# Side-chain swaps in a minibinder against a barstar family protein

The target was a barstar family protein from Gammaproteobacteria, and the starting design was a 74-residue minibinder. All structures and binding effects described here were computed, not measured.

Target sequence: MDDPQQTWDDYYSRIKTRKVDEATMLWENMLKAGVSSETVFAMDFTHFCDLPEKLKELGKQLSENYELEFSHVDDKGYQFLSGTTRPYGNELSQVDFIGWVEFMCDVAQSYSCVFSSFTIESPELGLIWSNKDVESEKG

Starting design: MSSIELIEEQQAELIEIFKEIEEASEDLQISVGALRLIRRFMEESKSLSPEEAAEEFDEVAEELQKMLREARSR

This is the structural model for those sequences.
Amino acid sequence: MDDPQQTWDDYYSRIKTRKVDEATMLWENMLKAGVSSETVFAMDFTHFCDLPEKLKELGKQLSENYELEFSHVDDKGYQFLSGTTRPYGNELSQVDFIGWVEFMCDVAQSYSCVFSSFTIESPELGLIWSNKDVESEKG
Amino acid sequence: MSSIELIEEQQAELIEIFKEIEEASEDLQISVGALRLIRRFMEESKSLSPEEAAEEFDEVAEELQKMLREARSR
């Protein structure tokens, strides 16, 4: 008999593993493009939930550190929360970037929301990377 | 079979449908929706009679099968 809580935990664990793998692959690409430990980045992210009240609570926590925007609730009952570090810049190591992705996975899970996507940009290099650039490589 | 054992079998059957949904689609909105339906059934069935739980199980299973068909068609 599968335990319902274990099914939920396993599901989120697979999401987190996938997001971390995507972030790792992105960092390798970023290094090839000339990113260094002194490069300043801007980051964007999106979470969603099929229970808008849960997403609102996630937004309350994240609003302390991020500028946020909520989508309208769509016709299937989903709502999206987008956030950004802009206009502020961040110097990041690989460990910092992976830790940030892990945090986004964990904080979404704590509110029964889902961390959907993220982007990282170097304005100096004029380059932007998204986890969606590497999603197809898992299959 | 006791009512507890029947509900546990119903729960296991719903979880198996969810696993098929997840295998059929990478769409996180579909899989989250499926898990939420299963979780709701598990919470509600604690206070339902066996007849009420069977009705709710049928409704949830039908919705999950609809989601599975949608996942497979993408």

The binder's second helix lay across a largely aromatic target surface. Its L28, Q29, S31, V32 and L35 together covered target W8, Y11, I15, F48, Y78 and V114. Further along, R36 formed a salt bridge with target D50, and R39 rested on target W8.

From the first helix, E8 touched target M1, while F18 and E22 met target Y11. E22 also paired with target R14, and E26, in the connecting loop, with target K138.

Each round modified the template, meaning the best design so far.

## E to L at position 8 and E to M at position 22

When both swaps were made, predicted recognition of the target deteriorated. No reliable pose emerged, so the new contacts were unknown. Methionine could not retain the salt bridge to target R14, but neither swap could be blamed individually. The starting design remained the template.

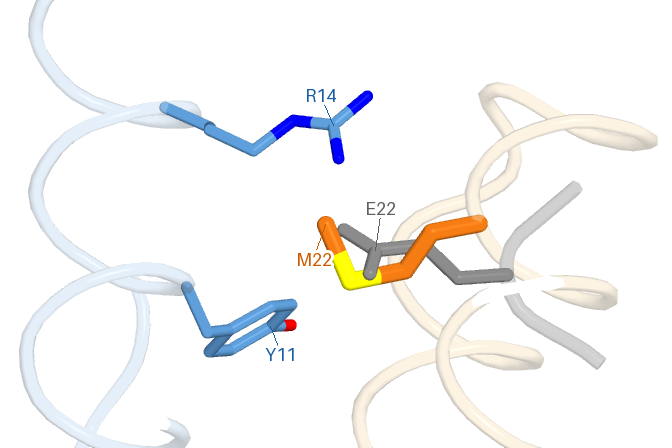
E to M at position 22, with the old side chain gray, the new one orange, and target Y11 and R14 blue. Throughout, dashed lines are the polar contacts of just the one model drawn; the text goes by what most predictions agree on, which may be fewer bonds.

## R to A at position 39

Predicted affinity following this swap turned out far higher. Arginine had leaned on target W8, which alanine only grazed, and binder G33 gained a backbone hydrogen bond to target Y78. Removing a long, charged side chain may have let the second helix settle better. This design became the template.

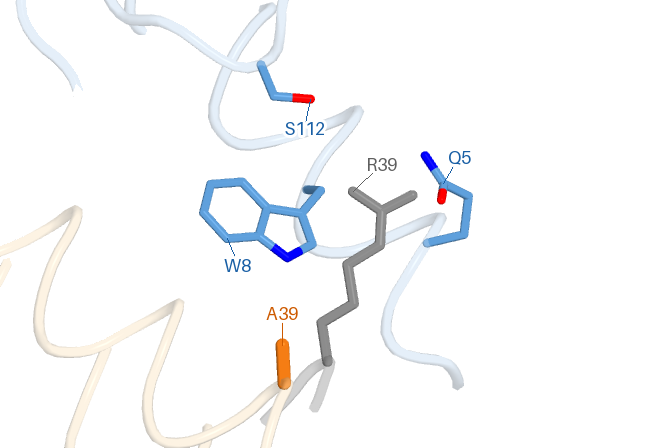
R to A at position 39, with target Q5, W8 and S112.

## E to N at position 26

The sequence containing this swap was predicted to bind about as tightly as the template. In the template's loop, glutamate had sat near the similarly charged target E135. Neutral asparagine contacted target E135 and K138 and hydrogen-bonded to the backbone of S136, without evident benefit. It was not kept.

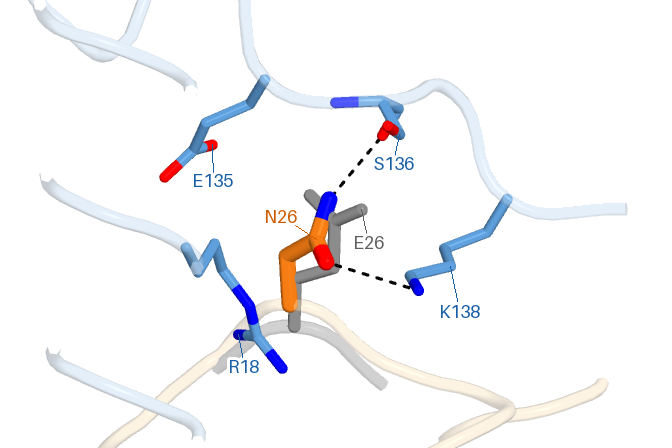
E to N at position 26, with target E135, S136 and K138.

## L to Y at position 35

With tyrosine here, modelled recognition weakened. Leucine had fitted against target T7, W8 and Y11, whereas tyrosine kept only the two aromatics. Neighboring contacts shifted too, with binder L28 leaving target V114 and V32 reaching it. The larger ring may have nudged the helix, and leucine stayed.

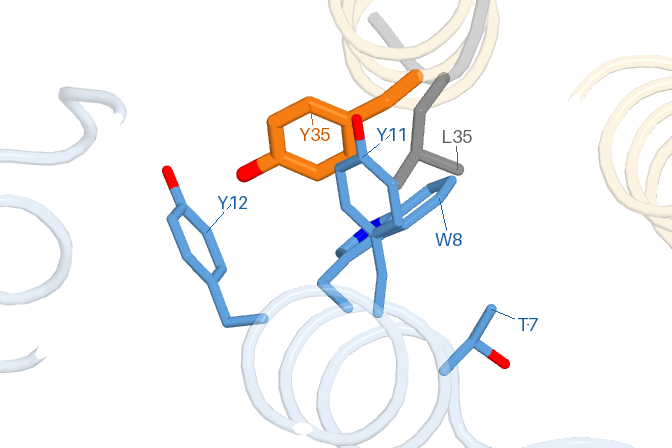
L to Y at position 35, with target T7, W8 and Y11.

## R to T at position 36

Computed affinity after this swap was essentially unchanged. Arginine had touched target W8, paired with D50 and hydrogen-bonded to the backbone of S112, while threonine merely brushed W8 and D50. The salt bridge therefore seemed dispensable, though the template retained arginine.

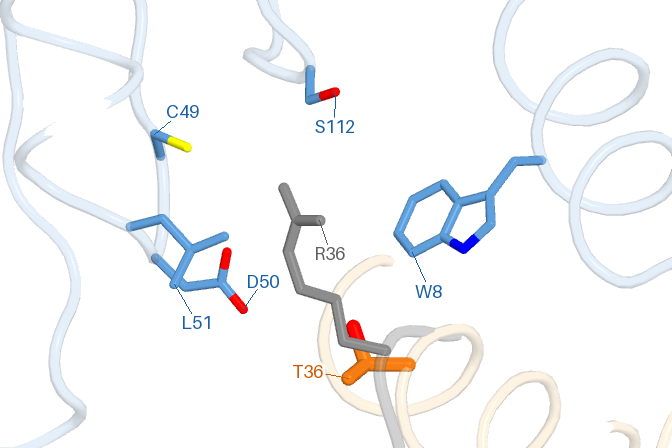
R to T at position 36, with target W8, D50 and S112.

## S to V at position 31

The valine variant was predicted to bind far more loosely. Serine had hydrogen-bonded to target Y11 from the second helix, and its replacement left no dependable pose. The missing hydroxyl was a plausible cause. The swap was dropped.

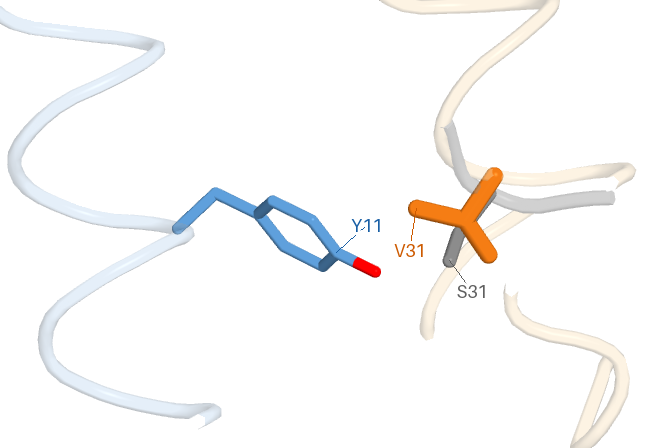
S to V at position 31, with target Y11.

## E to W at position 22

Once tryptophan was introduced, predicted recognition deteriorated sharply. Glutamate had lain against target Y11 and paired with R14, whereas the variant could not be placed with confidence. Added bulk or lost charge could have been responsible. Glutamate stayed.

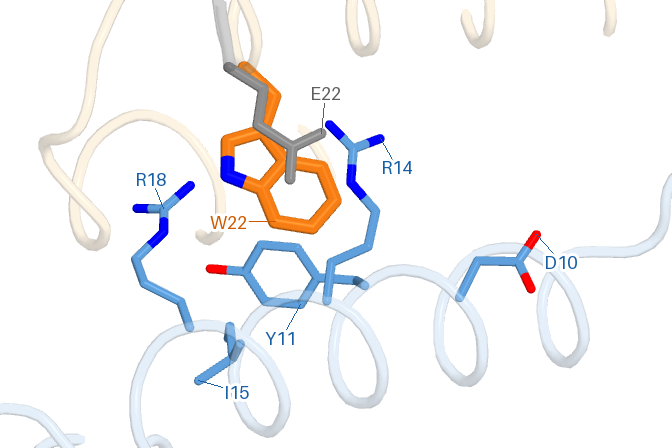
E to W at position 22, with target Y11, R14 and R18.

## E to H at position 22

Modelled affinity with histidine turned out far lower, again without a trustworthy pose, and the template stood. Every replacement tried here had removed the negative charge facing target R14, suggesting that this salt bridge mattered.

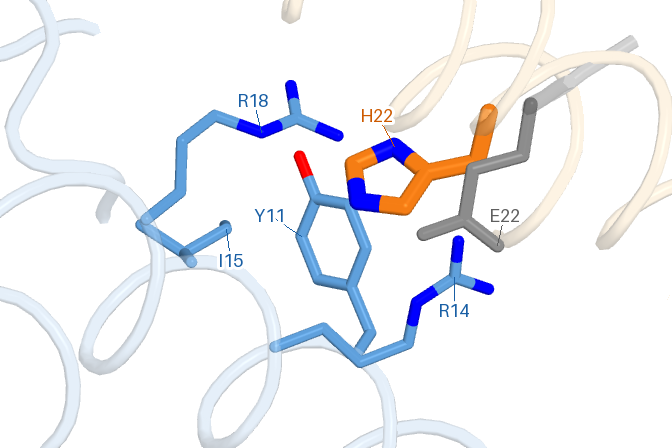
E to H at position 22, with target Y11, R14 and I15.

## L to A at position 35

The sequence containing this swap bound far more loosely in the prediction and was discarded. Alanine reached target W8 but lost T7 and Y11. Since tyrosine had also fared worse, the site appeared to prefer a medium-sized hydrophobic side chain.

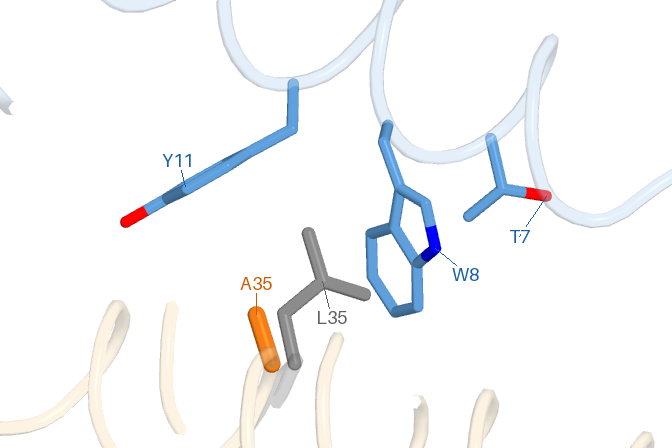
L to A at position 35, with target T7, W8 and Y11.

## F to L at position 18 and S to T at position 31

When these swaps were made together, predicted recognition improved. Phenylalanine had rested on target Y11, while leucine only skimmed T7 and R14. Threonine stayed against target Y11 and, unlike valine, preserved a hydroxyl, although the hydrogen bond was not seen in this round. The contacts did not explain the gain, and neither swap was tested alone. Both entered the template.

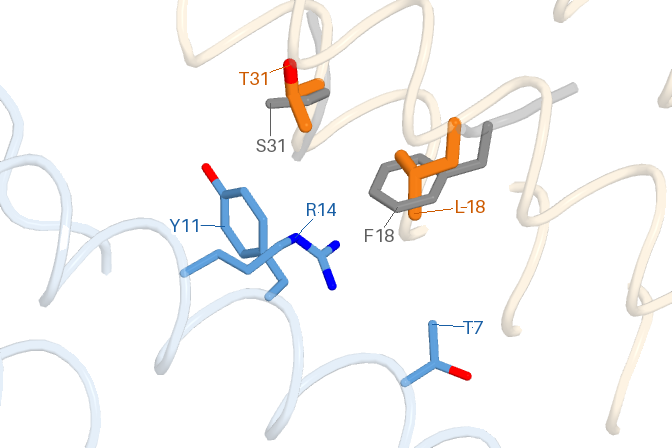
F to L at position 18 and S to T at position 31, with target T7, Y11 and R14.

## E to H at position 26 and L to R at position 35

Computed affinity following this pair was far lower. Histidine reached target R18, E137 and K138, where glutamate now lacked a stable partner. Arginine kept leucine's contacts with target W8 and Y11 but lost T7 and brought positive charge near R14. Repulsion may have contributed, though the two effects could not be separated. Neither swap was kept.

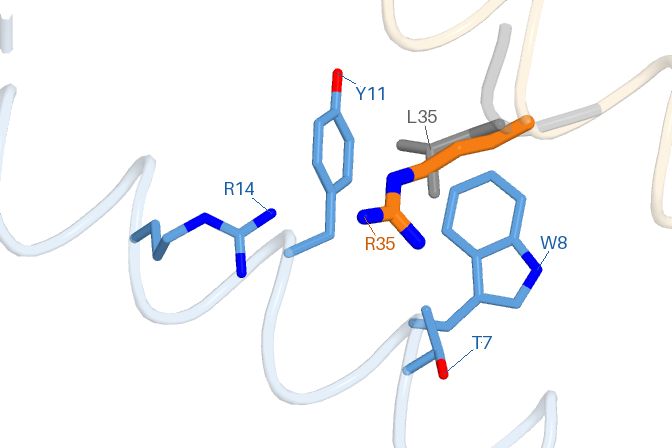
L to R at position 35, with target W8, Y11 and R14.

## L to F at position 28 and A to P at position 39

The sequence carrying both swaps was predicted to bind far more loosely and was set aside. Leucine had contacted target F48, and alanine had grazed P4 and W8, but the variant had no reliable pose. Phenylalanine might have crowded its site, or proline might have distorted the second helix.

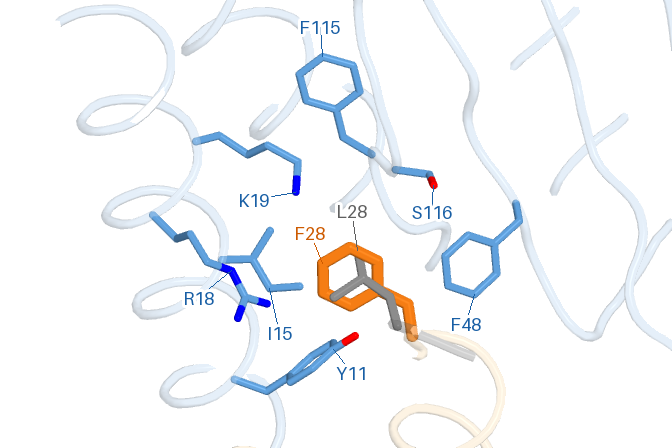
L to F at position 28, with target Y11, I15 and F48.

## E to P at position 26

With proline in the loop, modelled recognition improved. Glutamate had made no lasting contact, whereas proline lay against target E135. Binder L28 regained target V114, and binder K19 met target R14 despite their like charges. Because neutral asparagine had made little difference in an earlier template, loop stiffening seemed a likelier explanation than charge removal alone. Proline was carried forward.

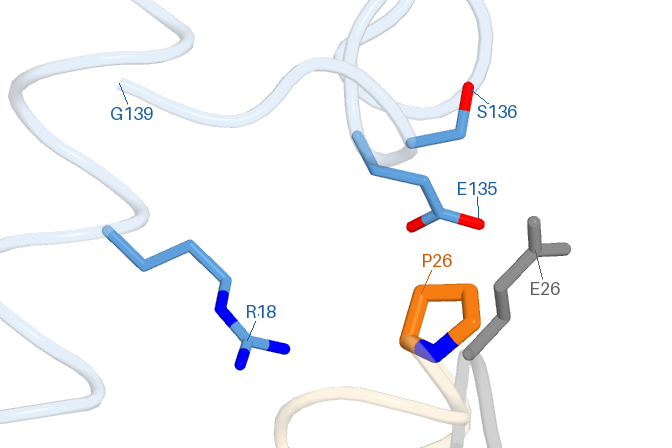
E to P at position 26, with target R18, E135 and S136.

## E to R at position 8

Predicted affinity after this charge reversal turned out far lower. Glutamate had sat near the negative target D2, and arginine formed a salt bridge with it. Elsewhere, however, binder K19 lost its packing against target R14, and binder T31 lost a hydrogen bond that this template made to target Y11. A peripheral gain may have disturbed more central contacts. The swap was dropped.

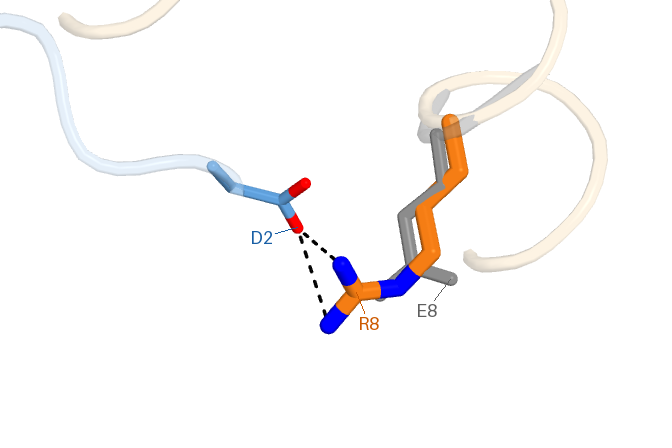
E to R at position 8, with target D2.

## V to F at position 32

The phenylalanine variant was predicted to bind more tightly. Valine had touched target Y11 and F48. Phenylalanine kept both, extended to W8, D50, Y78 and V114, and added a backbone hydrogen bond to Y11. Its ring probably filled space between the second helix and the target's aromatics. This design became the template.

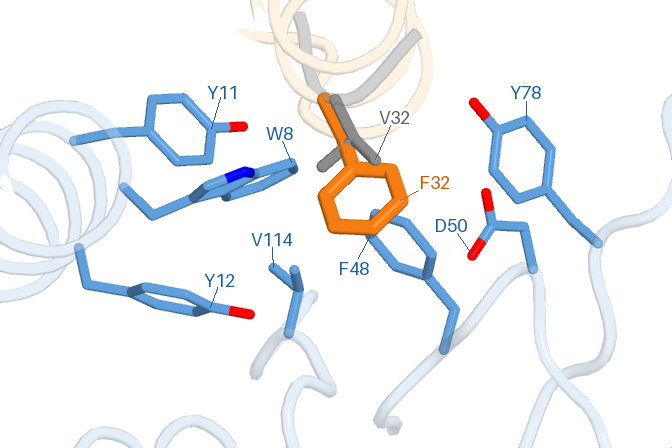
V to F at position 32, with target W8, Y11, F48 and Y78.

## I to E at position 4

When this swap was made, predicted recognition continued essentially unaltered. Neither residue engaged the target consistently from this early position in the first helix, which probably explained the indifference. Isoleucine stayed.

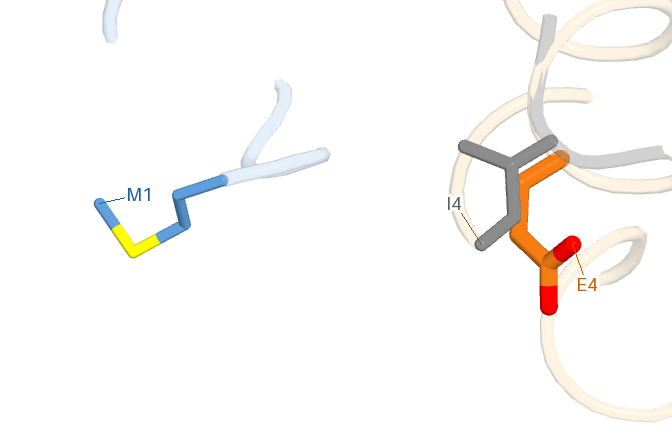
I to E at position 4, with target M1.

## The final design and the target's preferences

The best design combined F to L at position 18, E to P at position 26, S to T at position 31, V to F at position 32 and R to A at position 39. It was predicted to bind far better than the start, with a confidently modelled interface.

Final design: MSSIELIEEQQAELIEILKEIEEASPDLQITFGALRLIARFMEESKSLSPEEAAEEFDEVAEELQKMLREARSR

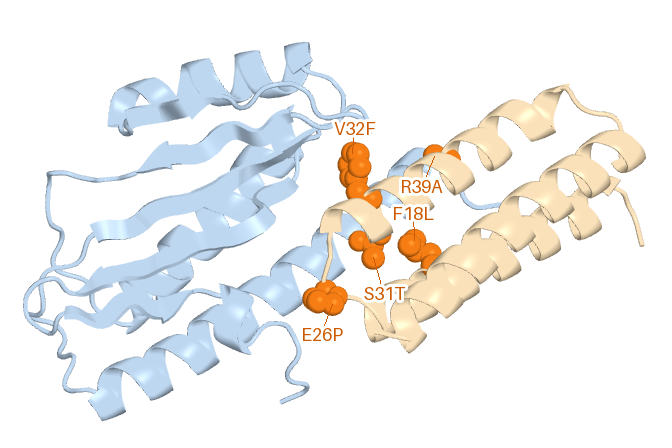
The final complex, with the target pale blue, the binder pale orange and the changed side chains as orange spheres.

The predictions favored a helix covering the target's aromatic surface, with an aromatic ring at binder position 32 and leucine at 35. Binder L28 and Q29 completed that face, with L28 against target I15, F48 and V114, and Q29 against F48, Y78 and F80. Also favored were a small hydroxyl-bearing residue at 31 beside target Y11, glutamate at 22 opposite target R14, alanine at 39 and proline in the loop at 26. Leucine at 18 was supported only alongside threonine at 31, while positions 4 and 36 tolerated the swaps tried.

The predictions argued against removing the charge at 22 or the hydroxyl at 31, shrinking or enlarging L35, and placing arginine at 8. Arginine at 35, phenylalanine at 28 and proline at 39 also warranted caution, although each was tested only as part of a pair.